User: The target is an XRE family transcriptional regulator from Bacillales.

Target sequence: MGVNYLLKVRLKEILESKPEYTQKRLAQETGIQPTTIAEIANNMRTTFNRSHLTKIAKVLQITDMNELFKLDEDE

Starting nanobody, numbered sequentially: QVQLVESGGGSVQPGGSLRLSCVVSGYTSDLVLMGWFRQVPGKGLEWVSGIIPIFRPPYYADSVKGRFTISQDNAKNTVYLQMNSLKPEDTAMYYCAADEEIVTLLADLGYWGKGTQVTVSS

Here is the predicted structure of the unmutated complex.
Amino acid sequence: MGVNYLLKVRLKEILESKPEYTQKRLAQETGIQPTTIAEIANNMRTTFNRSHLTKIAKVLQITDMNELFKLDEDE
Amino acid sequence: QVQLVESGGGSVQPGGSLRLSCVVSGYTSDLVLMGWFRQVPGKGLEWVSGIIPIFRPPYYADSVKGRFTISQDNAKNTVYLQMNSLKPEDTAMYYCAADEEIVTLLADLGYWGKGTQVTVSS
Repeated sequence: MGVNYLLKVRLKEILESKPEYTQKRLAQETGIQPTTIAEIANNMRTTFNRSHLTKIAKVLQITDMNELFKLDEDE
Repeated sequence: QVQLVESGGGSVQPGGSLRLSCVVSGYTSDLVLMGWFRQVPGKGLEWVSGIIPIFRPPYYADSVKGRFTISQDNAKNTVYLQMNSLKPEDTAMYYCAADEEIVTLLADLGYWGKGTQVTVSS
């Protein structure tokens, strides 16, 4: 269907901008496994779990889709 | 089985408005990623606007921000695209698409309509 778009999360960038937050702290506060947080932050997943994104967004106080996601073109 | 049917396309002069509708049928659970795409002849698809319901505001491509508004009417299982201040460059086939999951590759959205033509001509 033409040009492919990749929906990626900016989680790594967001955490780097917040000195009080590490991936470890985010895992603790959300209850999500640390390995899952790392996979999300490194955009290693092909889908995102709705519950995971909800918990992450709540802890980081993100409501704007454009703050959490970016759109990349896939070649 | 989920089916998406677009309507509301047509011809309009520059500066005009159109409202596209995408009726969702066969809907058995929550669609969590929904959007409008458009295709100009000879070009690829462009993601125009999208909703992930846990977030606000919706996504809009820079070329349509301030002119287009995506919305949803749960009572009618319908997603809308209100298009104001239309320009000749908005001429395209408009598709709605959706999925029960938040997929990373948007070409992999599981449900696609057949499209509705929008033509903006001077």

Every structure and binding outcome here is computed rather than measured. What does the binder mutation L105G do?

Expert: In CDR3, L105 rests against target N4 and L6. Glycine is predicted to weaken binding, so the starting design remains the parent sequence. No reliable pose emerges, but losing the side chain probably costs packing and loosens the loop.

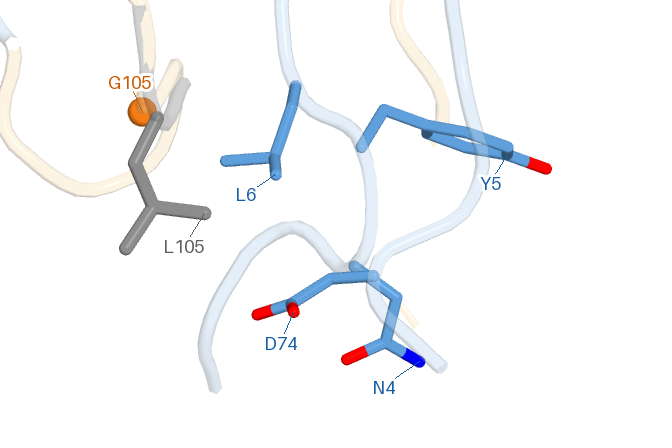
L105G is shown near target N4, Y5 and L6, with the old side chain gray, the new residue orange and the target blue. Throughout, dashed lines are the polar contacts of just the one model drawn; a bond that most other predictions lack is treated as absent in the text.

User: What about P57I, P58R, E101P and I102K together?

Expert: In CDR2, P57 contacts target D64 and P58 grazes target N66. In CDR3, E101 meets target T47, while I102 has packing and backbone hydrogen bonding with target F48. Predicted binding is reduced, and the parent sequence stays. The pose is uncertain, though proline and a charge beside that phenylalanine could disturb the backbone pairing.

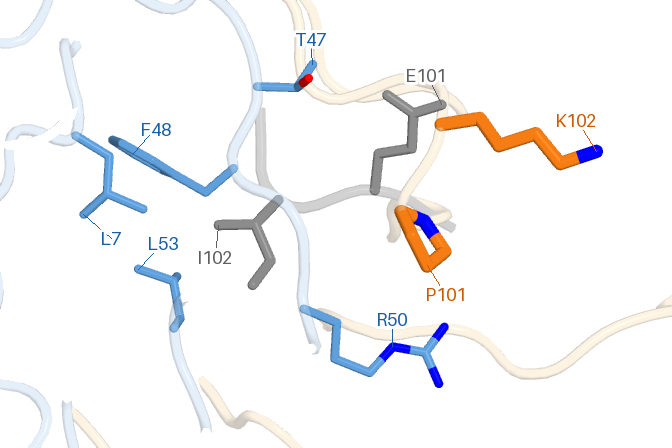
I102K and E101P are overlaid on the parent pose near target T47, F48 and R50.

User: How does V32D fare?

Expert: V32, in CDR1, lies against target R50. This mutation is predicted to strengthen binding and is carried forward. Aspartate keeps the contact and adds a salt bridge to the arginine, the likely source of the gain. Binder I54 also reaches target R50, binder F55 meets target L53, and binder R56 pairs with the backbone of target M65.

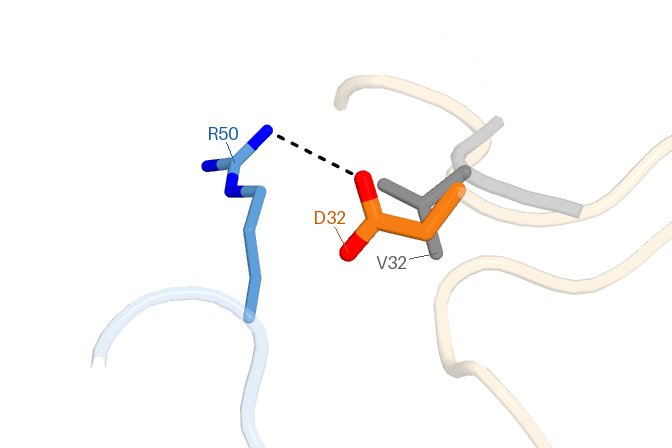
V32D is shown beside target R50.

User: And I54S with I102M?

Expert: I54 in CDR2 touches target R50, and I102 in CDR3 pairs with target F48. The variant is predicted to bind far worse and is dropped. It cannot be placed reliably. Both branched hydrophobic side chains may help seat the loops, but this step does not separate them.

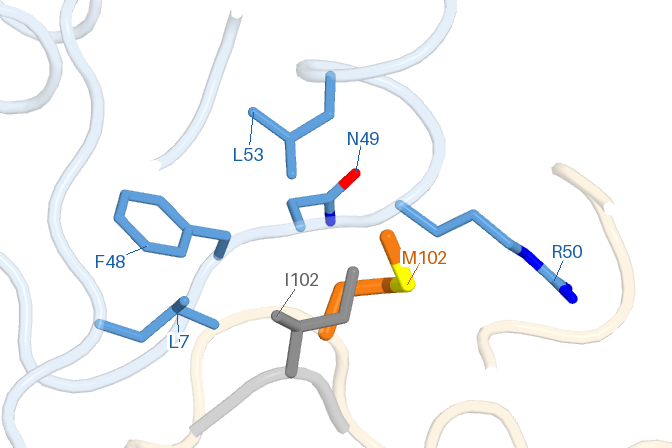
I102M is overlaid on the parent pose near target F48, R50 and L53.

User: What happens with I52H alone?

Expert: I52, in CDR2, nestles against target M65 and F69. Histidine is strongly disfavored by the calculation, so isoleucine stays. There is no dependable pose, but a polar ring plausibly suits this greasy patch poorly.

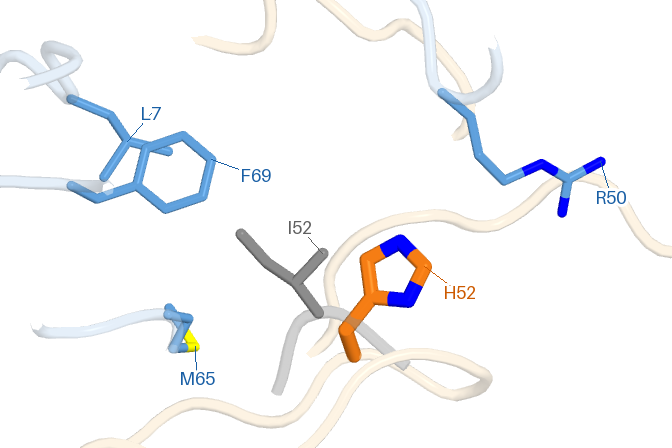
I52H is overlaid on the parent pose near target L7, M65 and F69.

User: How about L31I and P57V?

Expert: L31 in CDR1 has no consistent target contact, and P57 in CDR2 touches target D64. Predicted binding is improved, and both enter the parent sequence. I31 still lacks a steady partner, whereas V57 meets target M65, N66 and F69, suggesting that hydrophobic packing helps. Binder D30 and Y59 gain packing with target R50 and L7, respectively. Possible costs are that binder R56 loses its backbone bond to target M65 and binder D62 approaches the like-charged target E73.

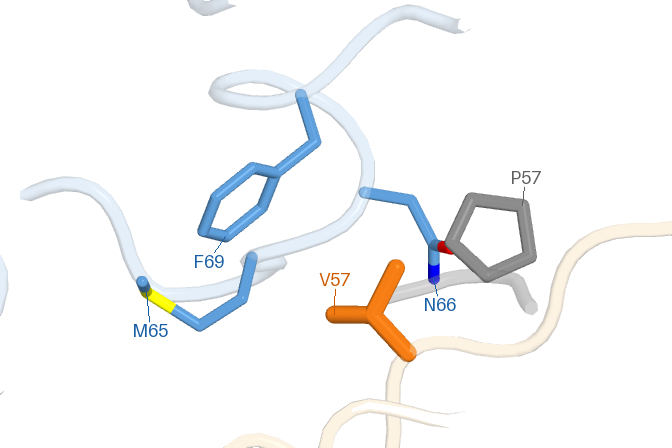
P57V is shown near target M65, N66 and F69, with the old binder laid onto the new pose.

User: What do D32L, I54T and T104R do?

Expert: Binder D32 and I54 contact target R50, the former through a salt bridge. T104 in CDR3 pairs with the backbones of target L7 and T46 and touches target T47 and F48. The set is predicted to bind worse and is not kept. L32 and T54 still reach the arginine, but the salt bridge is gone. R104 retains the pairing and bonds to the backbone of target N43, yet sits near the positive target K8. Either electrostatic change could explain the loss.

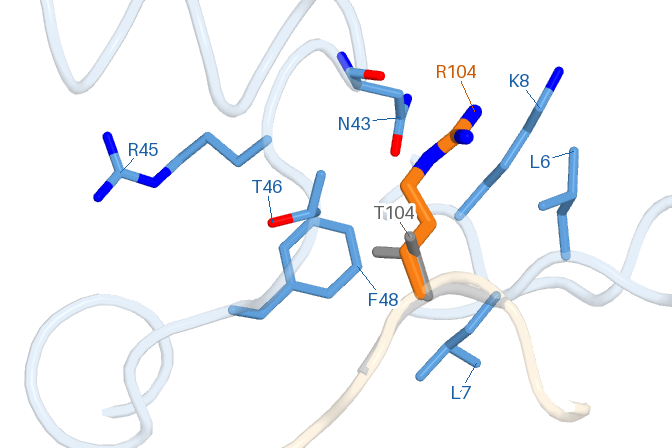
T104R is shown among target L7, K8, N43 and T46.

User: Suppose the step is D30P, E101V, T104I and L106T?

Expert: D30 in CDR1 forms a salt bridge with target R50. In CDR3, E101 touches target T47, T104 pairs with target L7 and T46, and L106 pairs with target Y5 while contacting target L71. Predicted binding is sharply reduced, leaving the parent sequence in place. Without a trustworthy pose, the contacts cannot identify a cause.

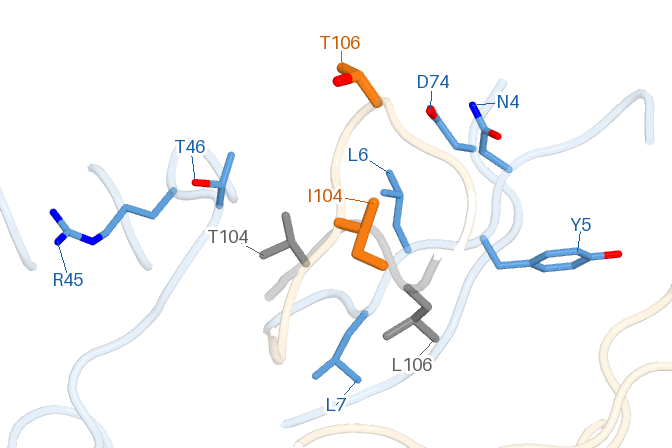
T104I and L106T are shown near target Y5, L6, L7 and T46.

User: And D30Y, F55W, T104V and L105N?

Expert: Binder D30 and T104 have those same contacts, F55 in CDR2 lies against target L53, M65 and F69, and binder L105 touches target L6. The calculation favors this set, which is carried forward. Y30 stays against target R50 without a salt bridge, W55 adds target T54, V104 preserves the backbone pairing, and N105 hydrogen bonds to target N4. Fuller hydrophobic packing may contribute, but no mutation is isolated.

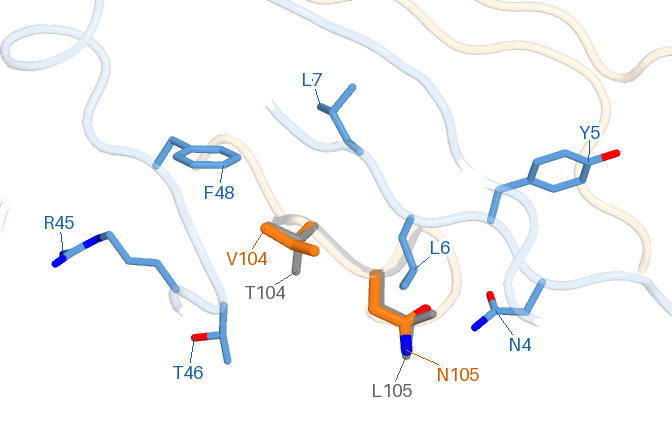
T104V and L105N are shown near target N4, L6, L7 and T46.

User: What about D32E, Y59K, N105P and L106Y?

Expert: Binder D32 bridges to target R50, and Y59 in CDR2 covers target L7, F69 and L71. Binder N105 and L106 hydrogen bond to target N4 and Y5, respectively. This step is predicted to weaken binding greatly and is discarded. The pose is unresolved; lysine may be unwelcome on a hydrophobic surface, and proline may distort CDR3.

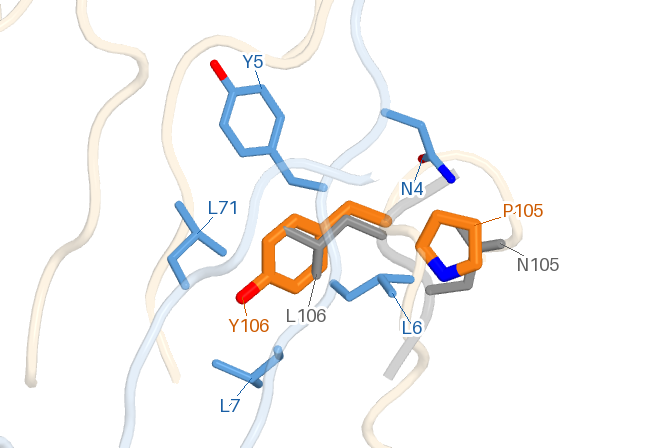
L106Y and N105P are overlaid on the parent pose near target N4, Y5 and L71.

User: How do I54A, P58T and A107F fare?

Expert: Binder I54 contacts target R50, while binder P58 and CDR3's A107 only brush target N66 and N4, respectively. The variant is predicted to bind better and becomes the parent sequence. F107 now rests against target N4, T58 has no stable contact, and binder Y59 loses target F69. A54 stays by target R50, which binder W55 also reaches. The smaller alanine may make room for tryptophan, though the new phenyl ring could matter too.

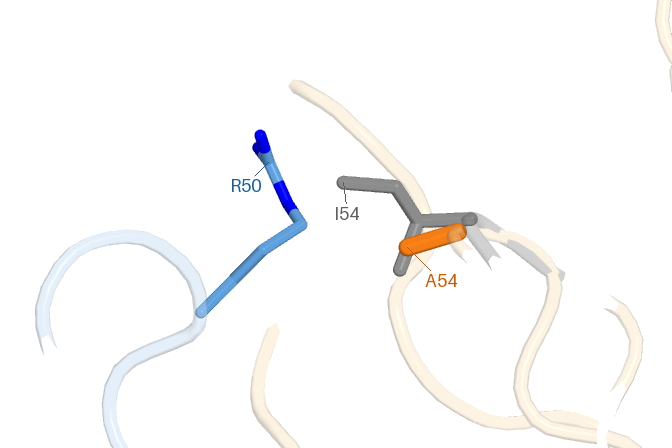
I54A is shown beside target R50.

User: What follows from D32F, W55Y and V104G?

Expert: Binder D32 bridges to target R50, W55 spans target R50, L53, T54, M65 and F69, and V104 fits against target L6, T46 and F48. The calculation heavily disfavors the combination, so none is kept. No pose is convincing, but removing a charge and shrinking well-packed side chains could undermine all three loops.

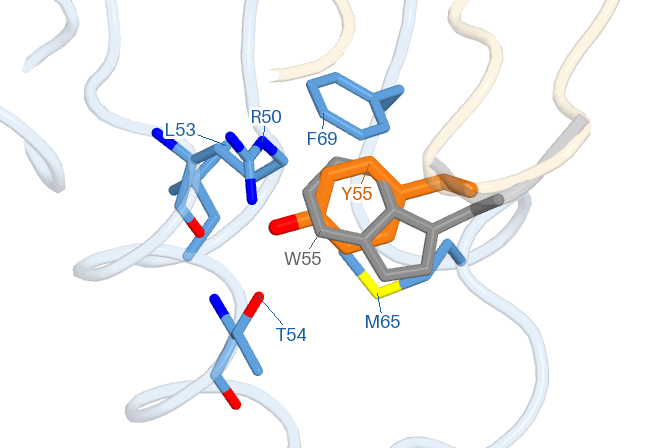
W55Y is overlaid on the parent pose near target L53, M65 and F69.

User: And F107Y by itself?

Expert: Binder F107 leans on target N4. Predicted binding is essentially unchanged, and phenylalanine stays. Tyrosine makes the same contact, so its hydroxyl appears to add little.

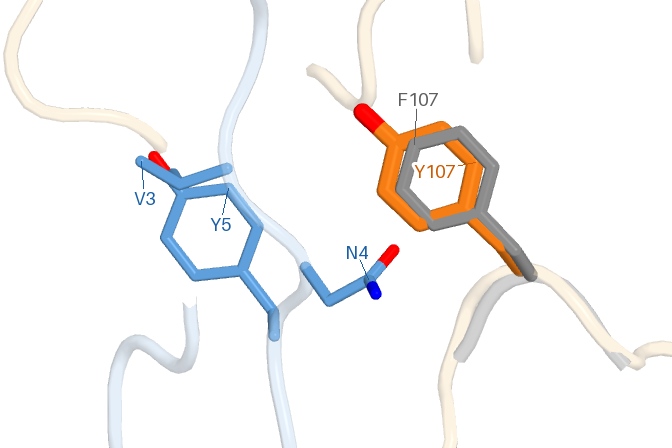
F107Y is shown near target V3, N4 and Y5.

User: What about Y30F, I52P, V104L and L106P?

Expert: Binder Y30 touches target R50, and binder I52 meets target L7 and F69. In CDR3, V104 pairs with target L7 and T46, and L106 with target Y5. The variant is predicted to bind much worse and is set aside. Its placement is uncertain. Proline restricts the backbone and lacks an amide hydrogen, making both prolines plausible but unproven causes.

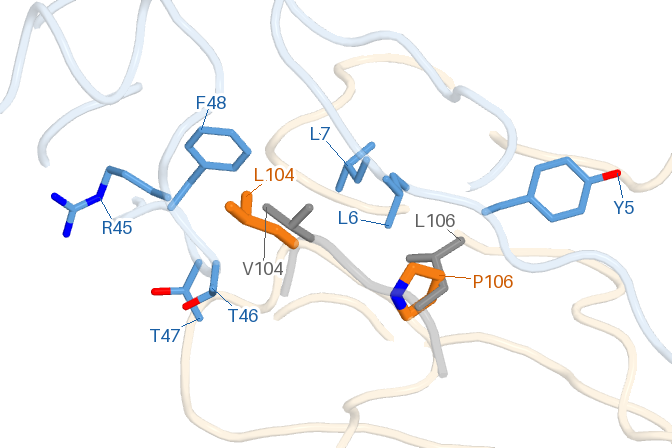
V104L and L106P are overlaid on the parent pose near target Y5, L7 and T46.

User: How does a step with Y30W, D32F and V57L turn out?

Expert: Binder Y30 and D32 both contact target R50, and V57 sits against target M65, N66 and F69. Predicted binding is greatly reduced, so the parent sequence stands. L57 keeps its partners, but W30 only skims the arginine and F32 touches it without a salt bridge. Binder I52, W55 and I102 also lose some packing. The missing charge is a likely contributor, consistent with V32D.

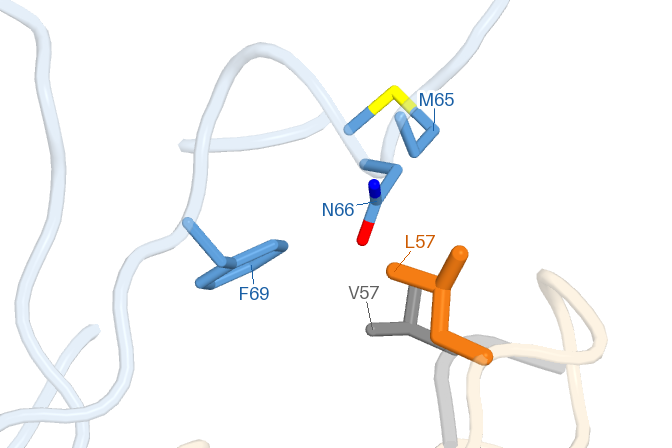
V57L is shown beside target M65, N66 and F69.

User: What does Y59W do?

Expert: Binder Y59 lies over target L7 and L71. Predicted binding is about the same, and tyrosine is retained. Tryptophan adds target F69 while binder I52 loses target L7, so the changes may cancel.

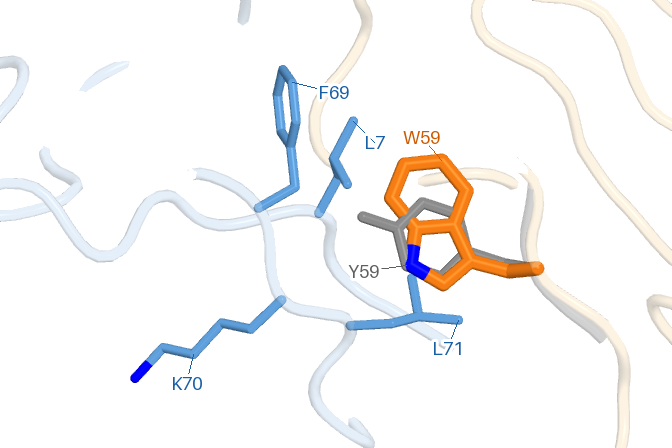
Y59W is shown near target L7, F69 and L71.

User: And Y59F, N105F, L106Q and F107T?

Expert: Binder Y59 contacts target L7 and L71. In CDR3, N105 touches target L6, L106 meets target Y5 and L71, and F107 meets target N4. Predicted binding is roughly unchanged, and the set is not adopted. Those contacts survive, F59 adds target F69 and K70, and T107 hydrogen bonds to target N4, while binder I52 loses target L7. These positions seem tolerant, although opposing effects could be hidden.

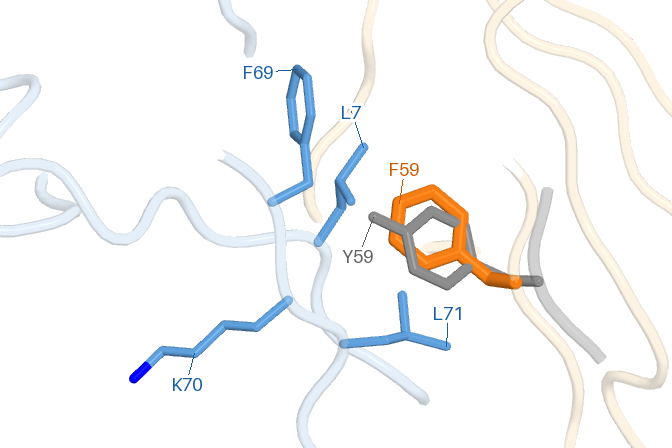
Y59F is shown near target L7, F69, K70 and L71.

User: What happens with L106F?

Expert: Binder L106 touches target Y5 and L71 and pairs with the Y5 backbone. Phenylalanine is predicted to strengthen binding and is kept. It gives up target Y5, backbone bond included, and settles against target L7 and L71. Binder Y59 gains contact with target K70 and a hydrogen bond to the backbone of target F69, while binder E101 and V104 lose target T47 and L6, respectively. Better filling of the hydrophobic patch probably outweighs those losses.

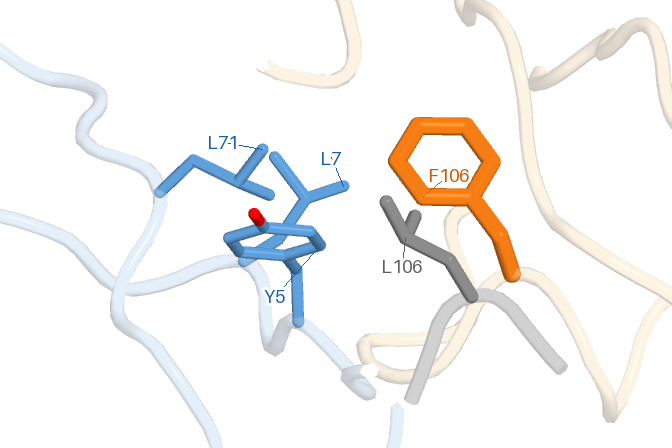
L106F is shown near target Y5, L7 and L71.

User: Which design is best overall, and what does this target want?

Expert: The best carries D30Y, L31I, V32D, I54A, F55W, P57V, P58T, T104V, L105N, L106F and A107F. It has a confidently modelled interface and is predicted to bind far better than the start.

Final sequence: QVQLVESGGGSVQPGGSLRLSCVVSGYTSYIDLMGWFRQVPGKGLEWVSGIIPAWRVTYYADSVKGRFTISQDNAKNTVYLQMNSLKPEDTAMYYCAADEEIVVNFFDLGYWGKGTQVTVSS

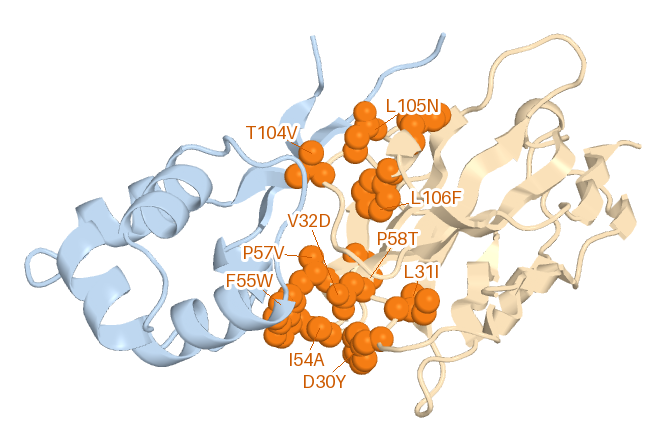
The final complex is shown with the target pale blue, the binder pale orange and side chains that differ from the start as orange spheres.

The predictions favor aspartate at binder position 32, facing target R50, and phenylalanine at 106, against target L7 and L71. Each is supported by a single mutation. They also favor a hydrophobic CDR2, with I52, W55 and V57 around target F69 and an aromatic ring at 59, though W55 and V57 arrive with other mutations. In CDR3, branched, uncharged I102 and V104 supply packing and backbone pairing with target F48, L7 and T46. Binder positions 105 and 107 appear to allow more variety.

The calculations disfavor histidine at binder position 52 and glycine at 105. With less certainty, because the mutations are grouped, they argue against removing the charge at 32, placing positive charges at 59, 102 or 104, and putting proline into the stretch of CDR3 that pairs with the target.